The target is a SAM-dependent methyltransferase from Alphaproteobacteria, possibly a single domain of it.

Target sequence: MLHLFPQPPARVLDVGAGSGRDAAALATRGHRVVAVEPTESLRAEGMHRHEGKAIKWVDAQLPALEGLGPRAGRFDLILLTAVWMHLEEERQAGMEALASLLAPSGRLSLSLRHGPVPRGRRMFDVPAEETIALASSSGLRLVHCVDREDMLGRANVRWSFVVVEKH

Starting binder sequence: SEFPEGRRVTAEEVLAILREWVPGAEEYADHILRAFKKFAGLPPSSRDPSATISAPQLALMILEFMSAVNDDDDEDRFRRRRRRRRRRR

In silico complex, binder last:
């Protein structure tokens, strides 16, 4: 049976954490979370709003995630919630970095927004098939892929959810 | 596990779980209920309190919720930054 989330306590990397909605939810479930967000004001807001939760905030970004440093360890779950579609180039380098951060049997979960790009925003309609192939070439195997409507009901917005696993 | 493979949850249970786990989930209760009905194979007008979804369906609903809401938050932040920067162009 497909289990998308590890049981707590697990080590979770939340890439592009923003002000920490996902990281806080994971910490409330008992996980140990590393929240990666390059924007200082969002990190500061997240640190204040979620004070006391098991969240470590780090200034890092795709593709290299250099701010994590060599002491980051490996993660049981890496989440890219509405993040991957913003990367135009260096997707191979980004996937390789993510794969290296996964613990054995660790999972990478990402979502892809499809549909018209909002005026002036930098995002790309990245095919799920391209992402799956890239993960495969980085040594990750497909666990689950599904296409879904937009939960907020925005016209012409659709999502792909991709979960891959390290051997 | 809190949600073993065979466990199923009602709409009321889903709302309670999301309210407990996710900051701000209450604001989206109507969206969550509509999504629940779609996962359960129910028409939008259905009011069947005994209807359930599986644990894998709940997990996907949570991912769906987080993705859509985070994207919407990013859009709001982009619009605020664009208004501030128009004076420089």
């Amino acid at each position: 049976m497909l289990h998308l989330f590890p049981q707590p306590p697990a080590r979770v990397l939340d890439v592009g954490a923003g002000s920490g909605r996902d990281a806080a939810a994971l910490a409330t479930r008992g996980h140990r979370v590393v929240a990666v967000e390059p924007t200082e004001s969002l990190r500061a807001e997240g640190m204040h709003r979620h004070e006391g939760k098991a969240i470590k905030w780090v200034d890092a970004q795709l593709p290299a995630l250099e701010g994590l440093g060599p002491r980051a360890g490996r993660f049981d779950l890496i989440l890219l919630t509405a993040v991957w579609m913003h990367l135009e180039e260096e997707r191979q380098a980004g996937m390789e970095a993510l794969a290296s951060l996964l613990a054995p049997s660790g999972r990478l979960s990402l979502s892809l927004r499809h549909g018209p790009v909002p005026r002036g925003r930098r995002m790309f309609d990245v095919p799920a098939e391209e992402t799956i192939a890239l993960a495969s070439s980085s040594g990750l195997r497909l666990v689950h892929c599904v296409d879904r409507e937009d939960m907020l009901g925005r016209a012409n917005v659709r999502w792909s959810f991709v979960v891959v696993e390290k051997h | 596990s809190e949600f073993p493979e065979g466990r199923r949850v009602t709409a009321e249970e889903v709302l309670a779980i999301l309210r407990e786990w996710v900051p701000g989930a209450e604001e989206y209760a109507d969206h969550i209920l509509r999504a629940f009905k779609k996962f359960a194979g129910l028409p939008p007008s259905s009011r069947d309190p005994s209807a359930t979804i599986s644990a894998p369906q709940l997990a996907l609903m949570i991912l769906e919720f987080m993705s859509a809401v985070n994207d919407d938050d990013d859009e709001d932040r982009f619009r605020r930054r664009r208004r501030r920067r128009r004076r420089r162009r």

Every structure and every effect on binding described here is a computational prediction, not a measurement.

## Trial 1: H31L and F78D

With H31L and F78D, the binder is predicted to bind about as well as before, so the starting design remains the running best. In the binder's second helix, leucine rests against the target's L152 just as histidine does. In the third helix, F78 lies against the target's G120 and R121, whereas aspartate forms a salt bridge with R121. A charge pair may roughly make up for the lost ring contact.

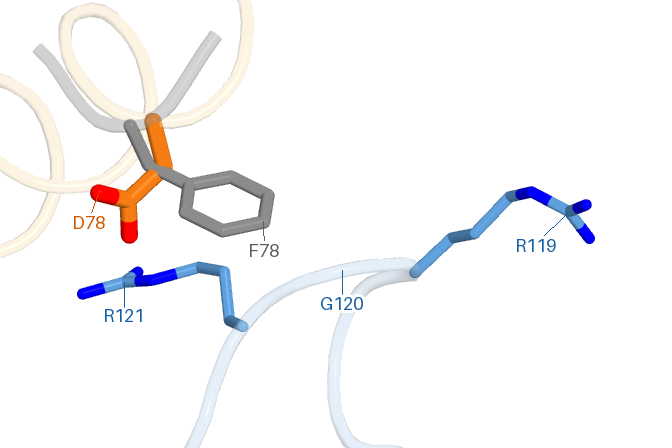
F78D beside the target's R119, G120 and R121, with the old side chain gray, the new one orange and target residues blue. These views use one predicted model apiece and draw its polar contacts as dashes; only those that persist from model to model count as bonds in the text.

## Trial 2: V22T and L63A

Next come V22T and L63A, and predicted binding holds; neither is kept. Threonine, similar in shape to valine, preserves a binder loop's contact with the target's R21. In the third helix, L63 reaches the target's L4, F5 and F161, but alanine reaches only F161. The binder's W21 gains contacts with the target's D22, A25 and L26, which might offset that loss.

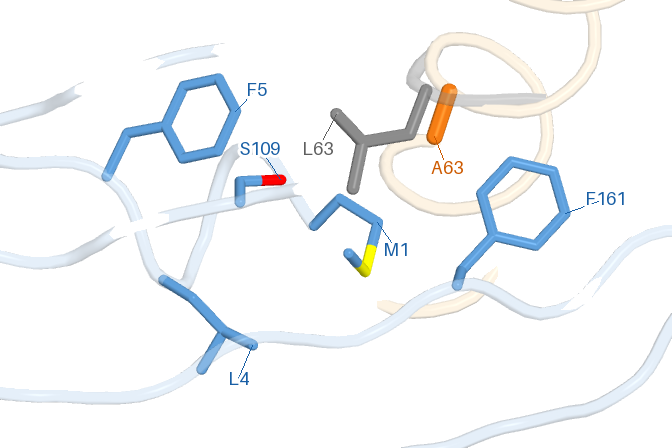
L63A with the target's M1, L4, F5, S109 and F161.

## Trial 3: P56D and F65M

Carrying P56D and F65M, the binder outperforms the running best in the prediction, and both changes go forward. Both lie in the third helix. P56 touches the target's M1; aspartate touches L2 as well and hydrogen-bonds to its backbone. M65 takes over phenylalanine's contact with the target's M151. Nearby, the binder's E2 gains a backbone-to-backbone hydrogen bond with the target's F5. A better fit along the target's N-terminal loop is a plausible explanation, but neither change is tested alone.

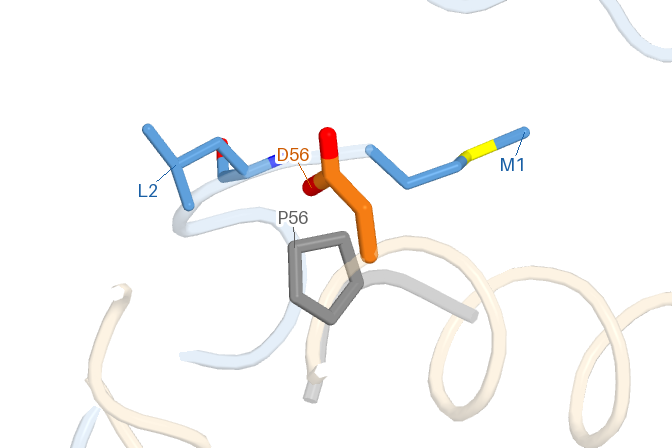
P56D with the target's M1 and L2.

## Trial 4: H31D and L60Q

The predicted outcome of H31D and L60Q is no real change in binding, and the running best stays. The binder's H31 touches the target's M151 and L152 and hydrogen-bonds to the L152 backbone; aspartate retains only the contact with L152. In the third helix, L60 nestles among the target's M1, V146, R148 and F161, while glutamine instead hydrogen-bonds to H144. The contacts do not fully explain why giving up so much nonpolar packing costs so little.

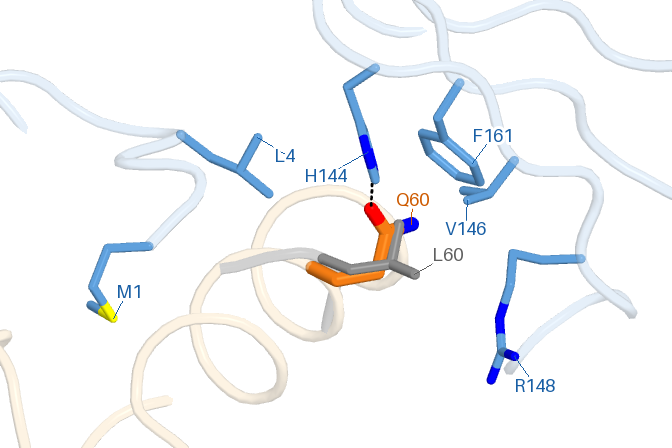
L60Q with the target's M1, L4, H144, V146, R148 and F161.

## Trial 5: D56S and M61A

As for D56S and M61A, the binder ends up with worse predicted binding, and both are dropped. Serine only grazes the target's M1 and L2, losing aspartate's hydrogen bond to the L2 backbone. In the same binder helix, M61 lies against the target's M151, which alanine scarcely reaches. Both side chains get shorter and both lose contact, so either could be responsible.

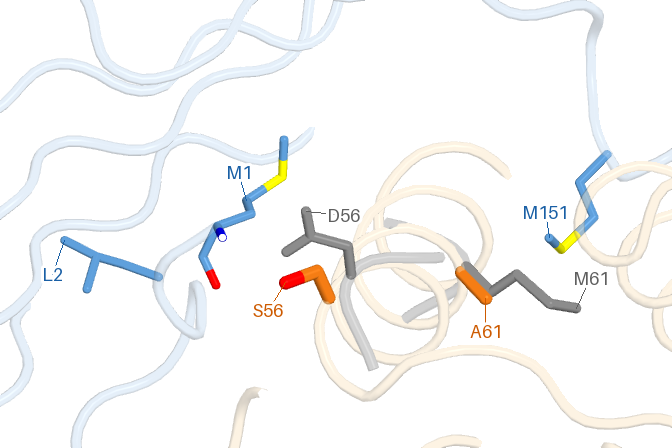
D56S and M61A with the target's M1, L2 and M151.

## Trial 6: F3Y and M61L

This trial pairs F3Y with M61L, and predicted binding worsens, leaving the running best in place. In the binder's opening loop, F3 rests on the target's F5; tyrosine leaves it and merely brushes Q7 and R29. Leucine at 61 is hydrophobic, yet like alanine it hardly meets the target's M151. Methionine's long, flexible chain may be what spans this gap, although the rearranged loop could also explain the loss.

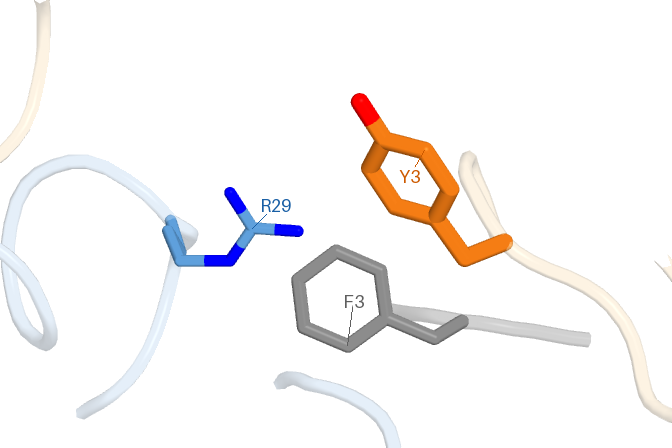
F3Y near the target's R29, with the old binder laid onto the new pose.

## Trial 7: E2K and K38N

With E2K and K38N, the modelled binder performs like the running best, and neither is kept. The binder's E2 forms a salt bridge with the target's R29, touches F5 and P8, and bonds to the F5 backbone. Lysine, sharing arginine's positive charge, keeps only a glancing contact with R29. In the second helix, K38 gives up its salt bridge with the target's E149, and asparagine hydrogen-bonds to R148 instead. Neither original charge pair appears essential.

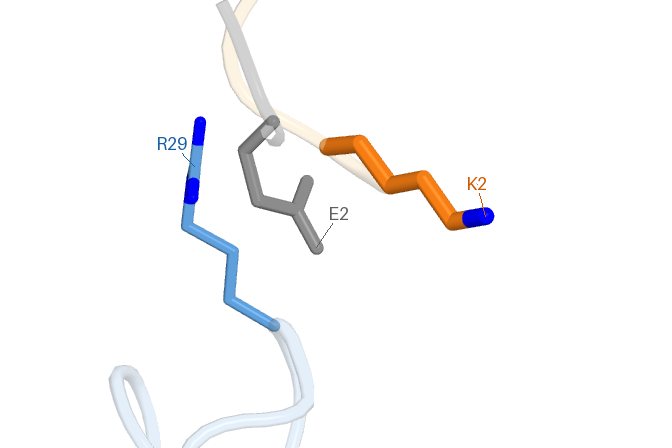
E2K near the target's R29, with the old binder superimposed on the new pose.

## Trial 8: Y28L and A59D

The computed outcome of Y28L and A59D is essentially unchanged binding, so the running best stands. In the binder's second helix, Y28 leans on the target's L152, which the smaller leucine hardly reaches. In the third, A59 touches the target's F5, and aspartate touches both L4 and F5. A charge beside nonpolar residues is often costly, but this spot may be exposed enough for the carboxylate to stay in water.

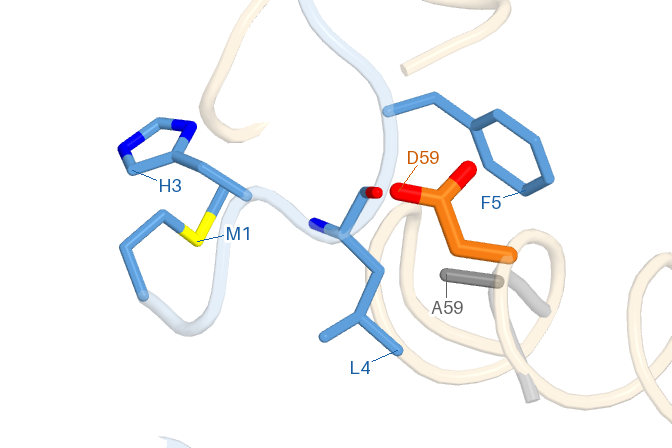
A59D with the target's M1, H3, L4 and F5.

## Trial 9: M61A and N70L

With M61A and N70L, the binder is predicted to bind far worse, and both are discarded. Alanine again falls short of the target's M151. Further along the third helix, N70 hydrogen-bonds to the target's D22 and T81; leucine cannot, and only skims G16 and T81. The drop exceeds that of trial 5, which also includes M61A, suggesting that a nonpolar side chain at 70 adds a penalty by leaving polar groups without a partner.

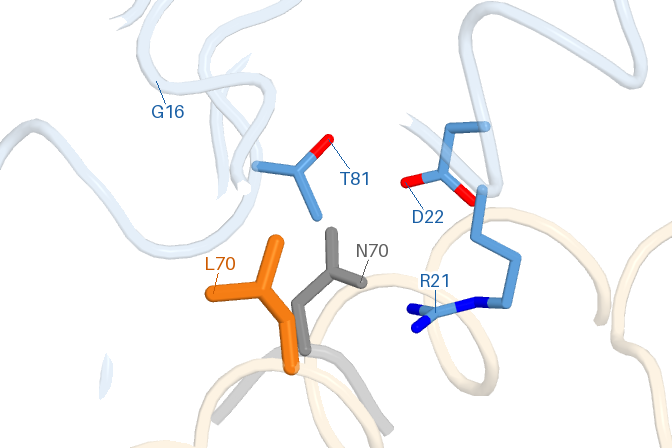
N70L with the target's G16, R21, D22 and T81.

## Trial 10: R34Y and D72E

Here the changes are R34Y and D72E, and predicted binding stays level; the running best is retained. In the binder's second helix, R34 hydrogen-bonds to the backbone of the target's M151, whereas tyrosine just brushes E149. In the third, glutamate keeps D72's contact with the target's L152 and, being longer, reaches R154 to form a salt bridge. The lost and gained interactions may cancel, or both may matter little.

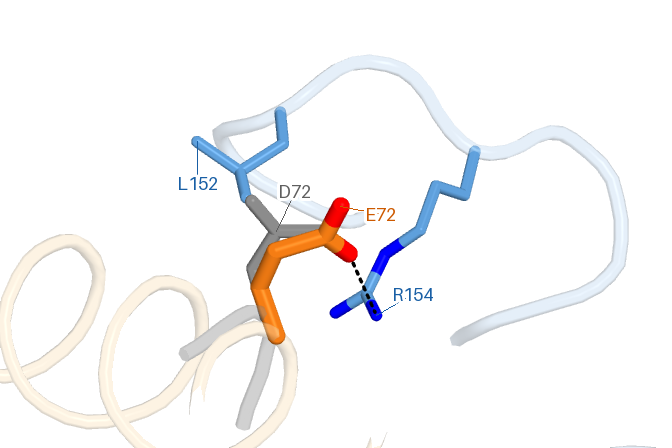
D72E with the target's L152 and R154.

## Trial 11: E5P and F78A

Given E5P and F78A, the binder is predicted to match the running best, and neither goes forward. In the binder's opening loop, E5 touches the target's L2, and proline shifts to M1. Phenylalanine at 78 lies on the target's G120, while alanine meets R121. Together with trial 1, this suggests that position 78 does not need an aromatic ring.

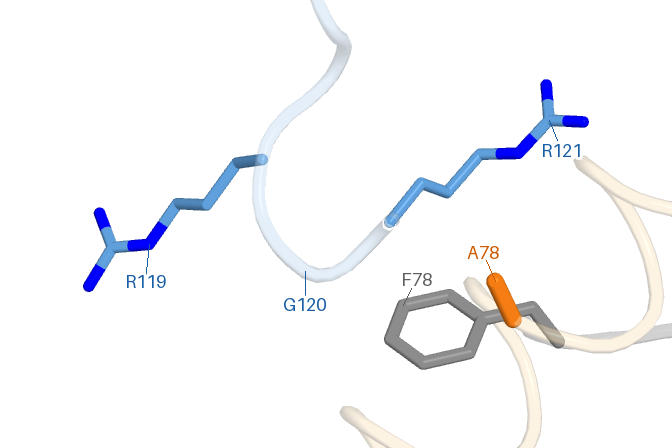
F78A with the target's R119, G120 and R121.

## Trial 12: K38N and D56L

The outcome of K38N and D56L is no real shift in predicted binding, and the running best stays. Asparagine again trades the salt bridge with the target's E149 for a hydrogen bond to R148. Leucine at 56 loses aspartate's hold on the target's M1 and L2 but settles against H3, L4 and H144. Position 56 therefore seems able to work through either polar or nonpolar contact, whereas the serine in trial 5 offers little of either.

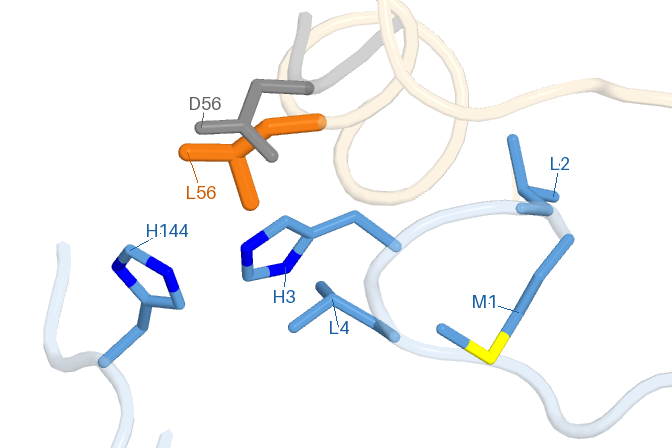
D56L with the target's M1, L2, H3, L4 and H144.

## Trial 13: D56L and S67Y

As for D56L with S67Y, the binder ends up with far worse predicted binding, and the pair is dropped. L56 again meets the target's H3 and L4. In the third helix, the binder's S67 hydrogen-bonds to the target's S111 and sits against W159 and F161. Tyrosine leaves W159, presses against T81, L110, S111 and F161, and hydrogen-bonds to S109 and the backbone of S109 and L110.

Because D56L is tolerated in trial 12, tyrosine is the likelier cause. Its ring may be too bulky this close to the target's strands, a reminder that extra contacts need not mean a better fit.

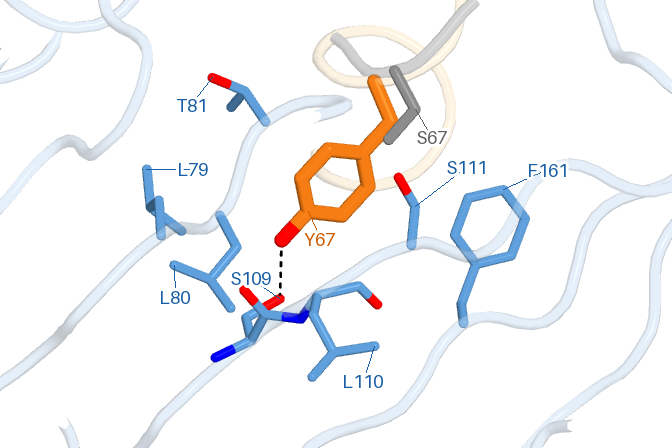
S67Y with the target's L79, L80, T81, S109, L110, S111 and F161.

## Trial 14: M66W and N70K

This trial combines M66W and N70K, and predicted binding improves, making this design the running best. The binder's M66 touches only the target's D22. Tryptophan spreads across F5, L26 and L79 as well, and hydrogen-bonds to D22. One helical turn away, lysine gives up N70's bond to D22 but bonds to the backbone of the target's G16 and T81.

The changes look complementary: tryptophan fills a hydrophobic hollow and takes over D22, while lysine supplies the hydrogen-bond donor that leucine lacks in trial 9. Their separate contributions are unknown.

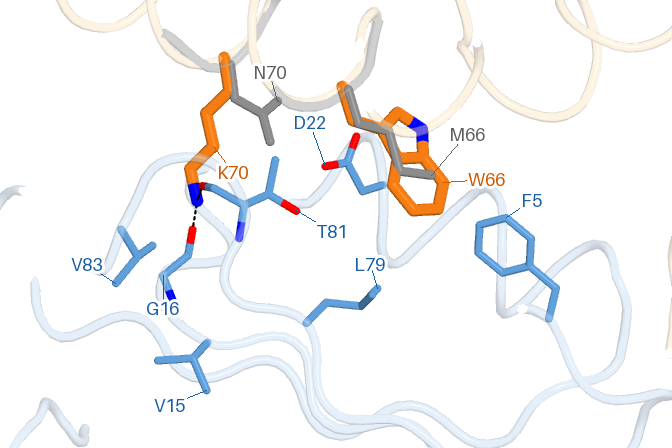
N70K and M66W with the target's F5, V15, G16, D22, L79, T81 and V83.

## Trial 15: S1N and R79Q

With S1N and R79Q, the binder is expected to perform like the running best, so neither is kept. At the binder's N-terminus, asparagine preserves serine's contacts with the target's H3 and Q7 and adds a hydrogen bond to H3. Such an exposed bond competes with water and probably adds little. Binder position 79 makes no lasting target contact as either arginine or glutamine.

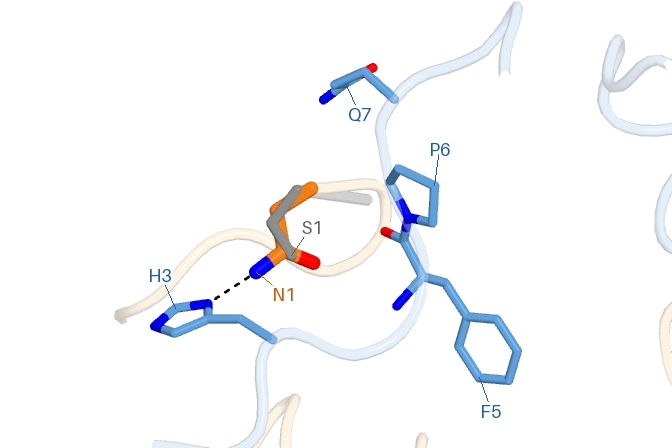
S1N with the target's H3, F5, P6 and Q7.

## Trial 16: S67A and D74E

The predicted outcome of S67A and D74E is binding much as before, and the running best stands. Alanine loses serine's hydrogen bond to the target's S111 but still fits against W159 and F161. The binder's D74 scarcely reaches the target's R121, while the longer glutamate forms a salt bridge with it. That bridge could mask a small loss, but alongside trial 13 the result suggests that small size matters more at 67 than the hydroxyl does.

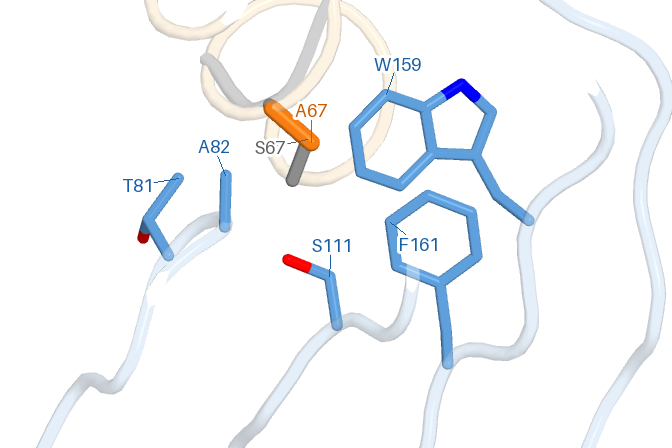
S67A with the target's T81, A82, S111, W159 and F161.

## Trial 17: F78L and R86M

Here the changes are F78L and R86M, and predicted binding holds; neither is adopted. Leucine lies against the target's G120 and R121 as phenylalanine does, again suggesting that binder position 78 is permissive. Position 86, near the end of the third helix, has no persistent contact with the target before or after.

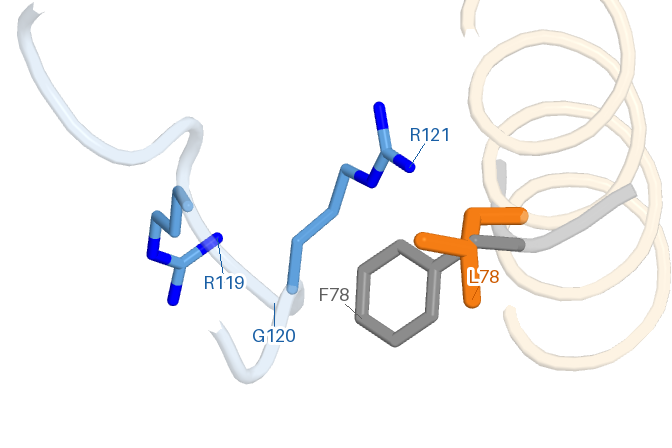
F78L with the target's R119, G120 and R121.

## What this target wants from a binder

The overall best is the design from trial 14, carrying P56D, F65M, M66W and N70K. It is predicted to bind far better than the starting design, and its modelled interface is confident.

Final binder sequence: SEFPEGRRVTAEEVLAILREWVPGAEEYADHILRAFKKFAGLPPSSRDPSATISADQLALMILEMWSAVKDDDDEDRFRRRRRRRRRRR

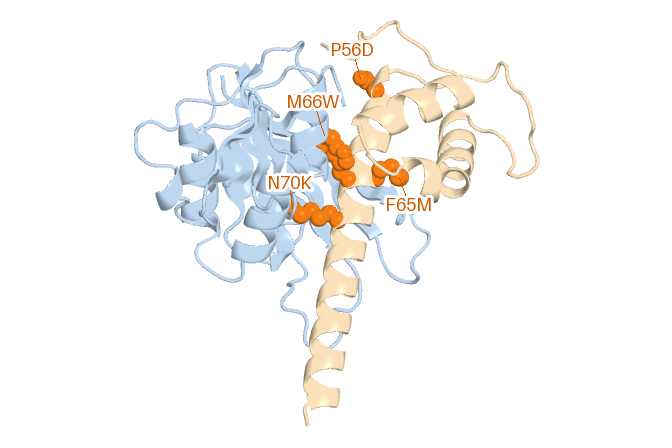
The whole final complex, with the target pale blue, the binder pale orange and the side chains that differ from the start as orange spheres.

The predictions favor an interface carried by the binder's third helix, roughly from 56 to 71. They favor tryptophan at 66, against the target's F5, L26 and L79 and bonded to D22, paired with lysine at 70, donating to the G16 and T81 backbone. Position 67 suits a small residue, serine or alanine, against W159 and F161. Methionines at 61 and 65 meet the target's M151, and every trial replacing M61 fares worse, though always with another change present. Position 56 suits a side chain that engages the target's N-terminal loop, such as aspartate or leucine.

The binder's L60 and L63 add nonpolar contact around the target's F161 but tolerate the substitutions tried. Its E64 and D71 pair with the target's R148 and with R113 and R154, respectively, although their importance is untested. Position 78 accepts varied side chains, and adding peripheral salt bridges brings no clear predicted gain.

The predictions argue most strongly against a bulky ring at 67, and against a nonpolar residue at 70 combined with a shortened side chain at 61.